An isoleucine at the very end of the target sequence helps form a largely hydrophobic site, built from a helix and neighbouring strands and loops. The target is the putative Se/S carrier protein-like domain-containing protein from Peptoniphilus, or possibly one domain of it, and the binder is a nanobody. All structures and binding changes here are computed, not measured.

Target sequence: MLKYYLFTFESSNRAMKAELAVNDMDGVRLIPLLPKISAGCGLMMKCEVEKFDEVKNIFIKNNIEIAGIYSVGEDSEVLRII

Starting nanobody: QLQLQESGPGLVKPSETLSLTCTVSGGSVSSSNALWGWIRQPPGKGLEWIGHIVQGDITFYNPSLENRVTISVDTSKNQFSLKLSSVTAADTAVYYCARFRYIGGFRVSVVVRGQGTLVTVSS

A model of the two together, with the target as the first chain:
């Protein structure tokens, strides 16, 4: 069972642009990089399951550069999607 | 020798739903690393990415089409499909199914493409 999704970024500048693009959306926030994930910056965007489609569409429409997408299950299992 | 073949009606009436199926042979639609999806080429224009699906359920759609596009997988038939609702003459194009590869972020490139099928939207 899925808890949430994570977006990673190549730089903090890209993470901040992503945060601005979602504009204080409920269920979406920047968090510190999880130990299991390697990325270009120390921030990830955590996204509740029901917000994932909306956030994907916002990022695509606004040309937000991401490094990867991960899913996190109830057992804290992290799976790379992108 | 992965091969993709489009099938579906070549003529669709305005306001109806365009429905196409892609049959996958020489490989499995269930491959966990595979990105399956659709592109189209309207007459006299370049190729336009429609969308793709990964892991059988996670979809990415062209924002200009997002409210009208559904891509899904039928693992039992080794197929994936496109539904484009509320079509107009602007949706007349050659439609291709494809397997993609990520080339950075959300960007993709075509690895394998079908031959294409013309779909005409006409009243």
């Amino acid at each position: 069972m899925l808890k949430y999704y994570l977006f990673t970024f190549e730089s903090s500048n890209r993470a901040m642009k992503a945060e601005l693009a979602v504009n204080d959306m409920d269920g979406v926030r920047l968090i510190p990089l999880l130990p299991k994930i390697s990325a270009g910056c120390g921030l990830m965007m955590k996204c509740e399951v029901e917000k994932f489609d909306e956030v994907k569409n916002i990022f695509i429409k606004n040309n937000i550069e991401i490094a990867g997408i991960y899913s996190v299950g109830e057992d804290s299992e992290v799976l790379r999607i992108i | 020798q992965l091969q993709l073949q489009e099938s579906g009606p070549g003529l669709v009436k305005p306001s109806e739903t365009l429905s196409l199926t892609c049959t996958v042979s020489g490989g499995s639609v269930s491959s966990s690393n595979a990105l399956w999806g659709w592109i189209r080429q309207p007459p006299g224009k370049g190729l336009e990415w429609i969308g793709h699906i990964v892991q059988g359920d996670i979809t990415f759609y062209n924002p200009s089409l997002e409210n009208r596009v559904t891509i899904s997988v039928d693992t039992s038939k080794n197929q994936f499909s496109l539904k484009l609702s509320s079509v107009t003459a602007a949706d007349t194009a050659v439609y291709y199914c494809a397997r993609f590869r990520y080339i950075g972020g959300f960007r993709v490139s075509v690895v394998v493409r079908g031959q294409g099928t013309l779909v005409t939207v006409s009243s």

Numbering runs sequentially along each chain. The baseline is the best design so far, initially this nanobody, and every substitution is in the binder.

The first trial changes glutamine 55 to glutamate and phenylalanine 60 to tyrosine, both in CDR2. Gln55 grazes target Arg80 and Ile81, while Phe60 rests against target Lys56, Ile60, Ile69 and Ile82. Would binding remain the same? No, it is predicted to fall sharply, with no reliable placement of the binder. A hydroxyl may be costly among those isoleucines, though the new charge could also contribute.

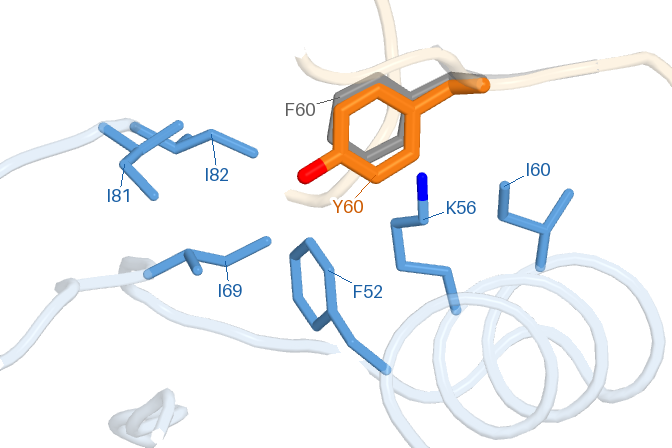
Phenylalanine 60 to tyrosine, with the old side chain gray, the new one orange and target residues, including Lys56, Ile60 and Ile69, blue. The close-ups each come from a single predicted structure, whose polar contacts are dashed; some don't hold up in repeat predictions, and the text doesn't count them.

Binder Val54 brushes target Ile81, Gly105 in CDR3 brushes target Ile66 and Ile82, and Val111 has no lasting contact. Does changing valine 54 to threonine, glycine 105 to alanine and valine 111 to alanine raise binding? It doesn't; predicted binding drops steeply, and no convincing complex forms. Threonine may be too polar here, or alanine may restrict a turn that needs glycine.

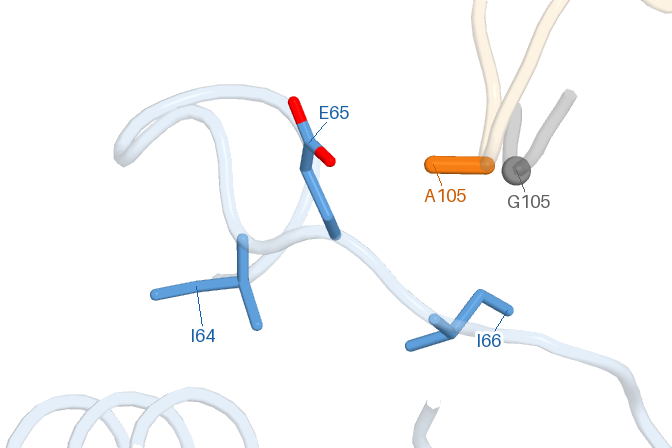
Glycine 105 to alanine, near target Ile64, Glu65 and Ile66.

Like Phe60 and Gly105, the binder's Tyr102 reaches target Ile82. Is binding lost on changing phenylalanine 60 to tyrosine, tyrosine 102 to phenylalanine and glycine 105 to serine? Yes, modelled binding declines greatly, leaving the contacts uncertain. Tyr60 and the loss of glycine both recur from earlier setbacks, making them plausible causes.

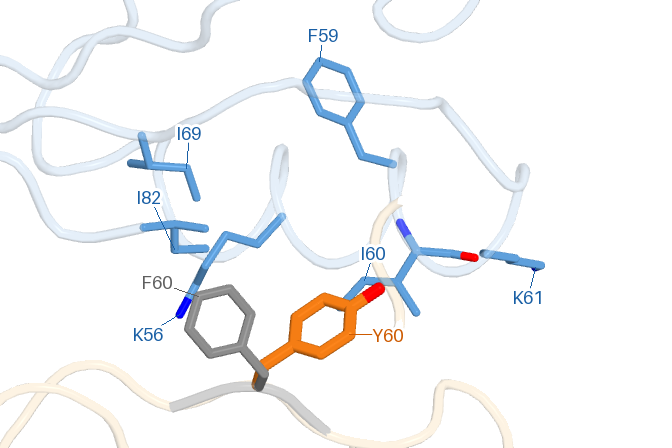
Phenylalanine 60 to tyrosine, among target Lys56, Ile60, Ile69 and Ile82.

In CDR2, Ile58 leans on target Phe52 and Ile81. If glutamine 55 to glutamate, isoleucine 58 to phenylalanine and phenylalanine 60 to leucine were the only differences from the baseline, would binding hold steady? No, it is expected to decrease greatly, and no dependable pose emerges. Leucine is hydrophobic but may not fill the space Phe60 leaves, though either companion could be responsible.

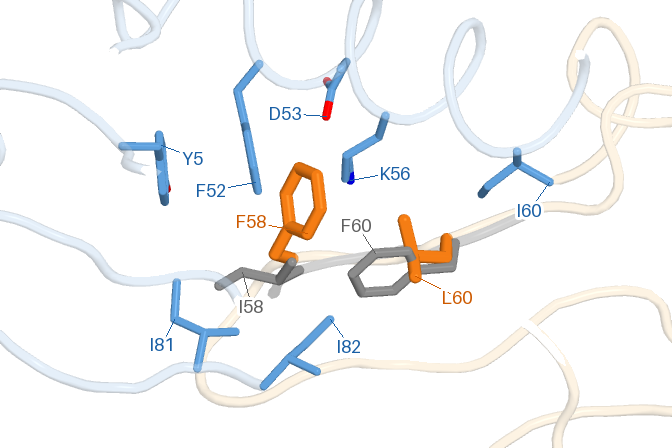
Isoleucine 58 to phenylalanine and phenylalanine 60 to leucine, near target Phe52, Ile60 and Ile81.

Take isoleucine 58 to tyrosine, beside target Phe52 and Ile81, with tyrosine 102 to histidine, beside target Ile82. Does binding rise? It does in the prediction, and both substitutions enter the baseline. Tyr58 keeps the old partners and adds target Tyr5, while His102 stays on target Ile82, now joined by binder Val54. The longer aromatic side chain at 58 probably extends the packing, although histidine may share the credit.

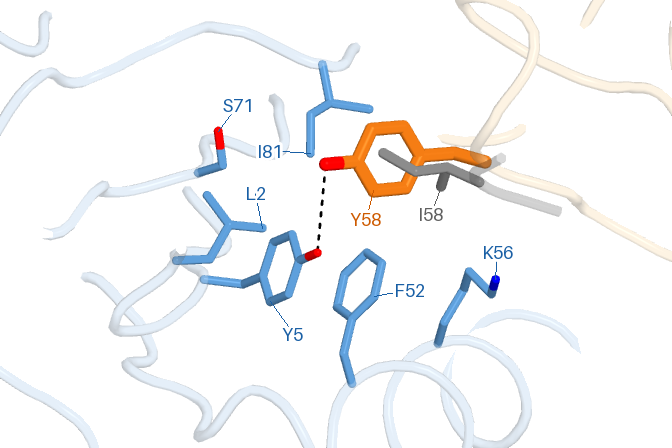
Isoleucine 58 to tyrosine, with target Tyr5, Phe52 and Ile81.

Phe106 in CDR3 nestles among target Phe59, Ile60, Ile66, Ile69 and Ile82, sharing this patch with binder Phe60. Is binding lost with phenylalanine 60 to tryptophan and phenylalanine 106 to isoleucine? Yes, computed binding plunges, and the binder has no clear position. Enlarging one ring and removing the other probably spoils their joint fit.

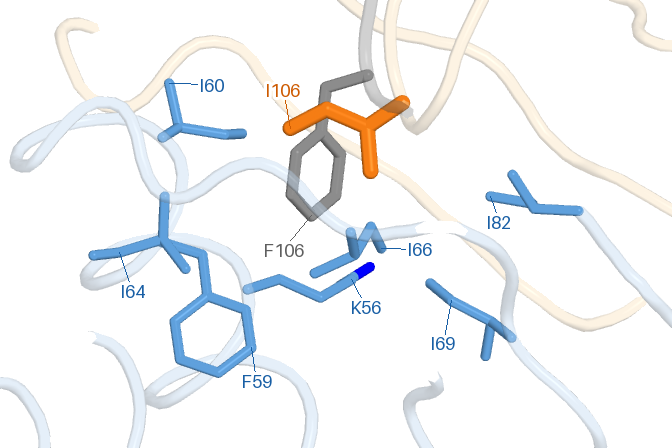
Phenylalanine 106 to isoleucine, among target Phe59, Ile60, Ile66 and Ile69.

Suppose tyrosine 58 to phenylalanine, by target Tyr5, accompanies glycine 105 to methionine and phenylalanine 106 to methionine, by target Ile66. Would binding stay the same? No, it is predicted to weaken severely, without a trustworthy complex. Flexible methionines may poorly replace a compact turn and a flat ring, and the missing hydroxyl could also matter.

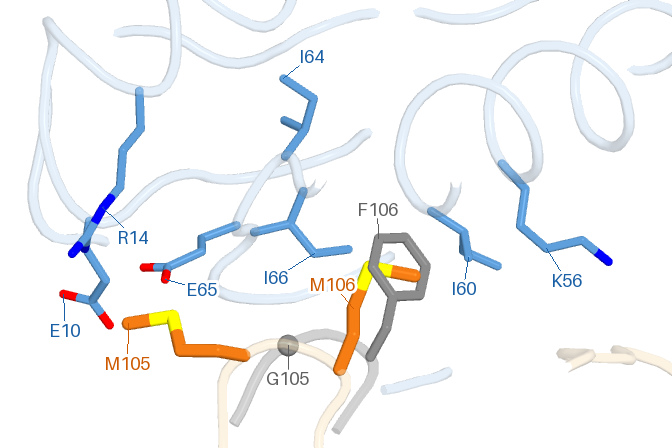
Glycine 105 and phenylalanine 106 each to methionine, near target Ile60, Ile64 and Ile66.

Binder Val54 and Phe60 both lie against target Ile82. Does changing valine 54 to threonine and phenylalanine 60 to glutamine raise binding? It doesn't; modelled binding is far lower and the pose unresolved. Both bring polar groups to a greasy surface, which probably cannot repay the cost of shedding their water.

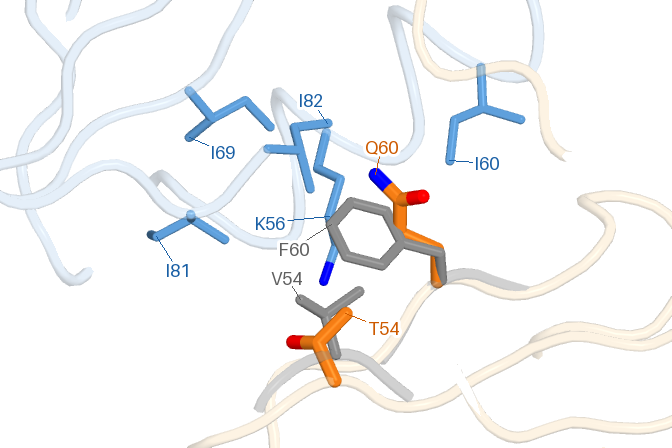
Valine 54 to threonine and phenylalanine 60 to glutamine, near target Ile60, Ile81 and Ile82.

Binder Thr59 makes a backbone hydrogen bond to target Lys56, while Val54 and Gly105 adjoin target Ile82. Is binding lost with valine 54 to isoleucine, threonine 59 to aspartate and glycine 105 to serine? Yes, the predicted loss is large, and no contacts can be trusted. Aspartate suits an extended backbone less well than threonine and may disturb that bond, while losing glycine is again suspect.

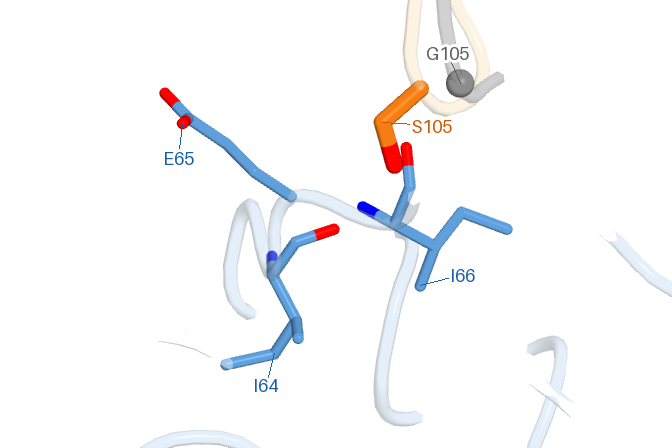
Glycine 105 to serine, beside target Ile64, Glu65 and Ile66.

Consider valine 54 to methionine, threonine 59 to glutamine and phenylalanine 106 to tryptophan, which replace residues touching target Ile82, Lys56 and the Phe59 patch, respectively. Would binding be unchanged? No, computed binding falls heavily, with no settled pose. All three side chains grow, so crowding is a reasonable guess.

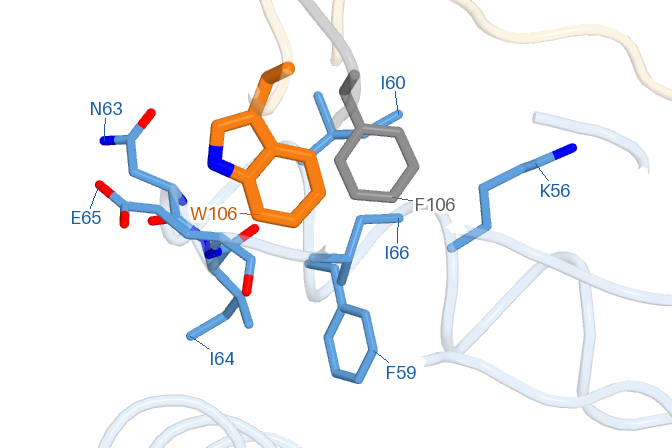
Phenylalanine 106 to tryptophan, near target Phe59, Ile60 and Ile66.

Binder Val54 meets target Ile82, and Tyr58 spans target Tyr5, Phe52 and Ile81. Does valine 54 to threonine, with tyrosine 58 to isoleucine, improve binding? It doesn't; the prediction is much worse and the placement uncertain. Reverting position 58 probably gives up the Tyr5 contact, but the starting design docks with isoleucine there, so suspicion also falls on polar Thr54.

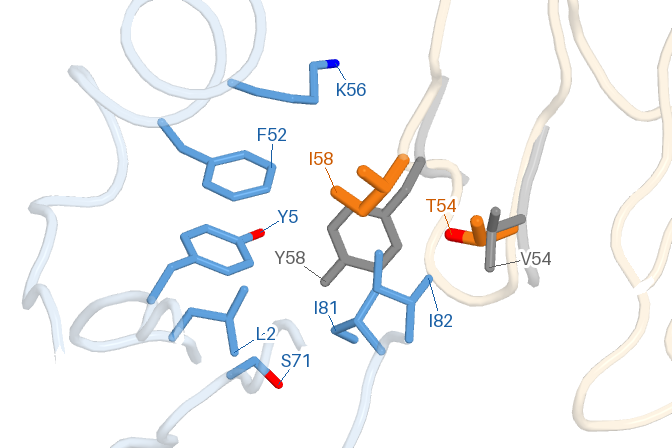
Valine 54 to threonine and tyrosine 58 to isoleucine, near target Tyr5, Phe52 and Ile82.

Is binding lost with glycine 105 to leucine and phenylalanine 106 to tryptophan, where CDR3 meets target Ile66 and Ile82? Yes, expected binding declines steeply, and no credible pose remains. Both replacements are hydrophobic, which suggests that this loop needs a particular shape as well as a greasy surface.

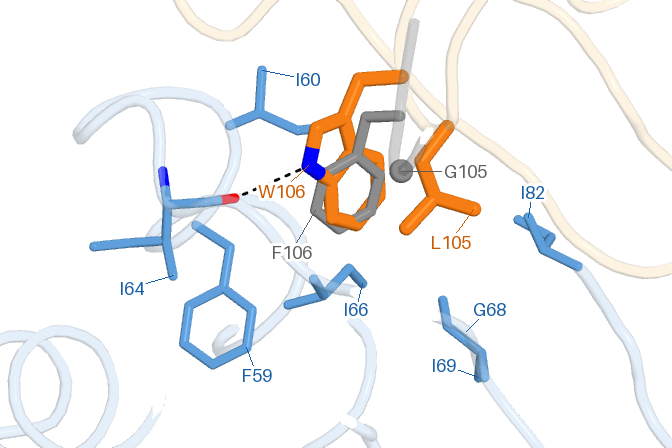
Glycine 105 to leucine and phenylalanine 106 to tryptophan, near target Phe59, Ile66 and Ile82.

In the baseline, Gln55 hydrogen-bonds to the backbone of target Arg80, and Thr59 keeps its bond to target Lys56. With glutamine 55 to tyrosine and threonine 59 to tryptophan, would binding remain the same? No, a large decrease is predicted, with no well-defined interface. Bulky rings may fit badly here or distort CDR2.

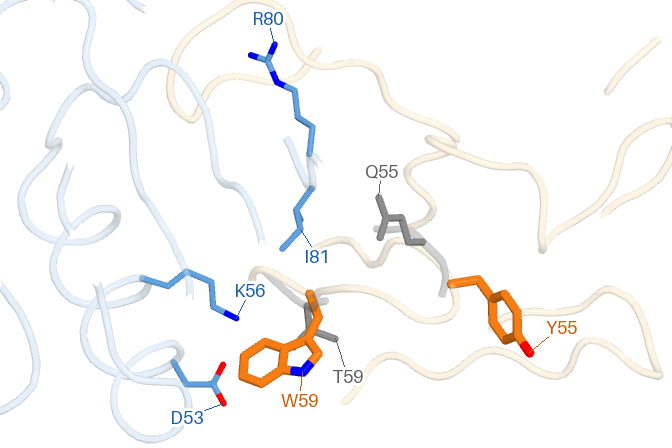
Glutamine 55 to tyrosine and threonine 59 to tryptophan, near target Lys56, Arg80 and Ile81.

Now glutamine 55 to leucine removes the amide bonded to target Arg80. It comes with leucine 35 to valine in CDR1 and arginine 101 to glutamate in CDR3, both at positions lacking persistent contact. Does binding rise? It does in the model, and all three substitutions join the baseline. Leu55 lies against target Ile81, so hydrophobic packing may outweigh the lost hydrogen bond. Val35 and Glu101 gain no stable contact but could help indirectly.

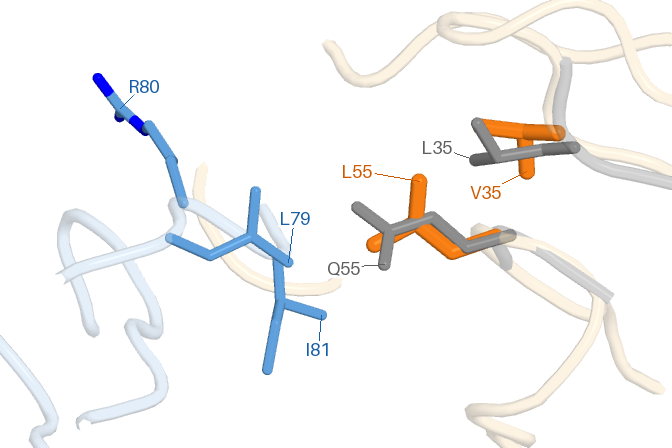
Glutamine 55 to leucine and leucine 35 to valine, with target Leu79, Arg80 and Ile81.

Neither Gly56 in CDR2 nor Phe100 in CDR3 consistently touches the target. Is binding lost with glycine 56 to isoleucine and phenylalanine 100 to leucine? Yes, predicted binding drops sharply. The binder shifts, bringing Ile56 against target Ser76, while Leu100 finds no regular partner. Phe100 may support the binding loops from within.

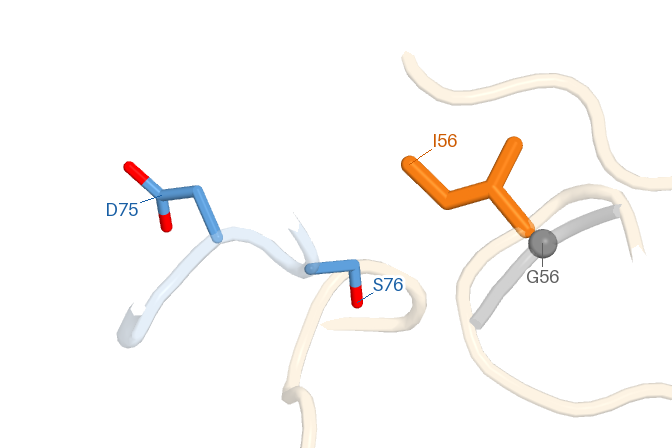
Glycine 56 to isoleucine, near target Asp75 and Ser76.

If glycine 56 to isoleucine comes instead with aspartate 57 to serine, another CDR2 position without lasting contact, would binding match the baseline? No, it is predicted to increase, and both substitutions are kept. Neither new residue steadily touches the target, so the contacts do not explain the gain. Ile56 is tolerated here, which points to Leu100, alone or in combination, as the likelier problem in the preceding trial.

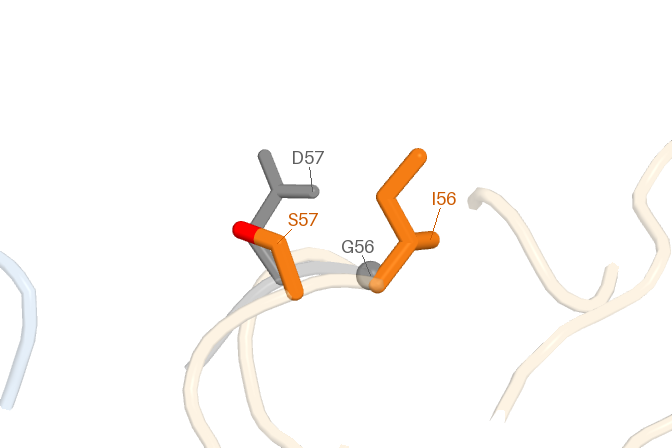
Glycine 56 to isoleucine and aspartate 57 to serine, with no target residue close enough to draw.

This design is the best overall, carrying Val35, Leu55, Ile56, Ser57, Tyr58, Glu101 and His102. Its predicted binding is far better than the starting nanobody's, though confidence in the interface is moderate.

Final nanobody: QLQLQESGPGLVKPSETLSLTCTVSGGSVSSSNAVWGWIRQPPGKGLEWIGHIVLISYTFYNPSLENRVTISVDTSKNQFSLKLSSVTAADTAVYYCARFEHIGGFRVSVVVRGQGTLVTVSS

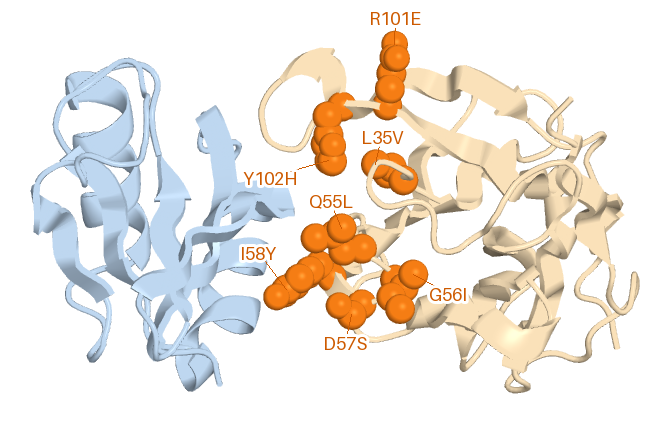
The final complex, with the target pale blue, the binder pale orange and side chains that differ from the start as orange spheres.

The predictions favor closely fitted hydrophobic packing against this target. Binder Phe60 and Phe106 cover the patch around target Ile60, flanked by framework Pro63 on target Ile60 and Lys61, and by Thr59 with its backbone bond to target Lys56. At binder position 58 they favor tyrosine, which packs with target Tyr5, Phe52 and Ile81 and, in the final model, hydrogen-bonds to Tyr5. The binder's aliphatic Val54 and Leu55, together with the His102 ring, cover the target's terminal Ile81 and Ile82.

The predictions argue against resizing either interface phenylalanine, adding polarity at binder positions 54 or 60, giving Gly105 a side chain, or replacing Thr59 or Phe100. Because every trial combines substitutions, each of these preferences remains an inference.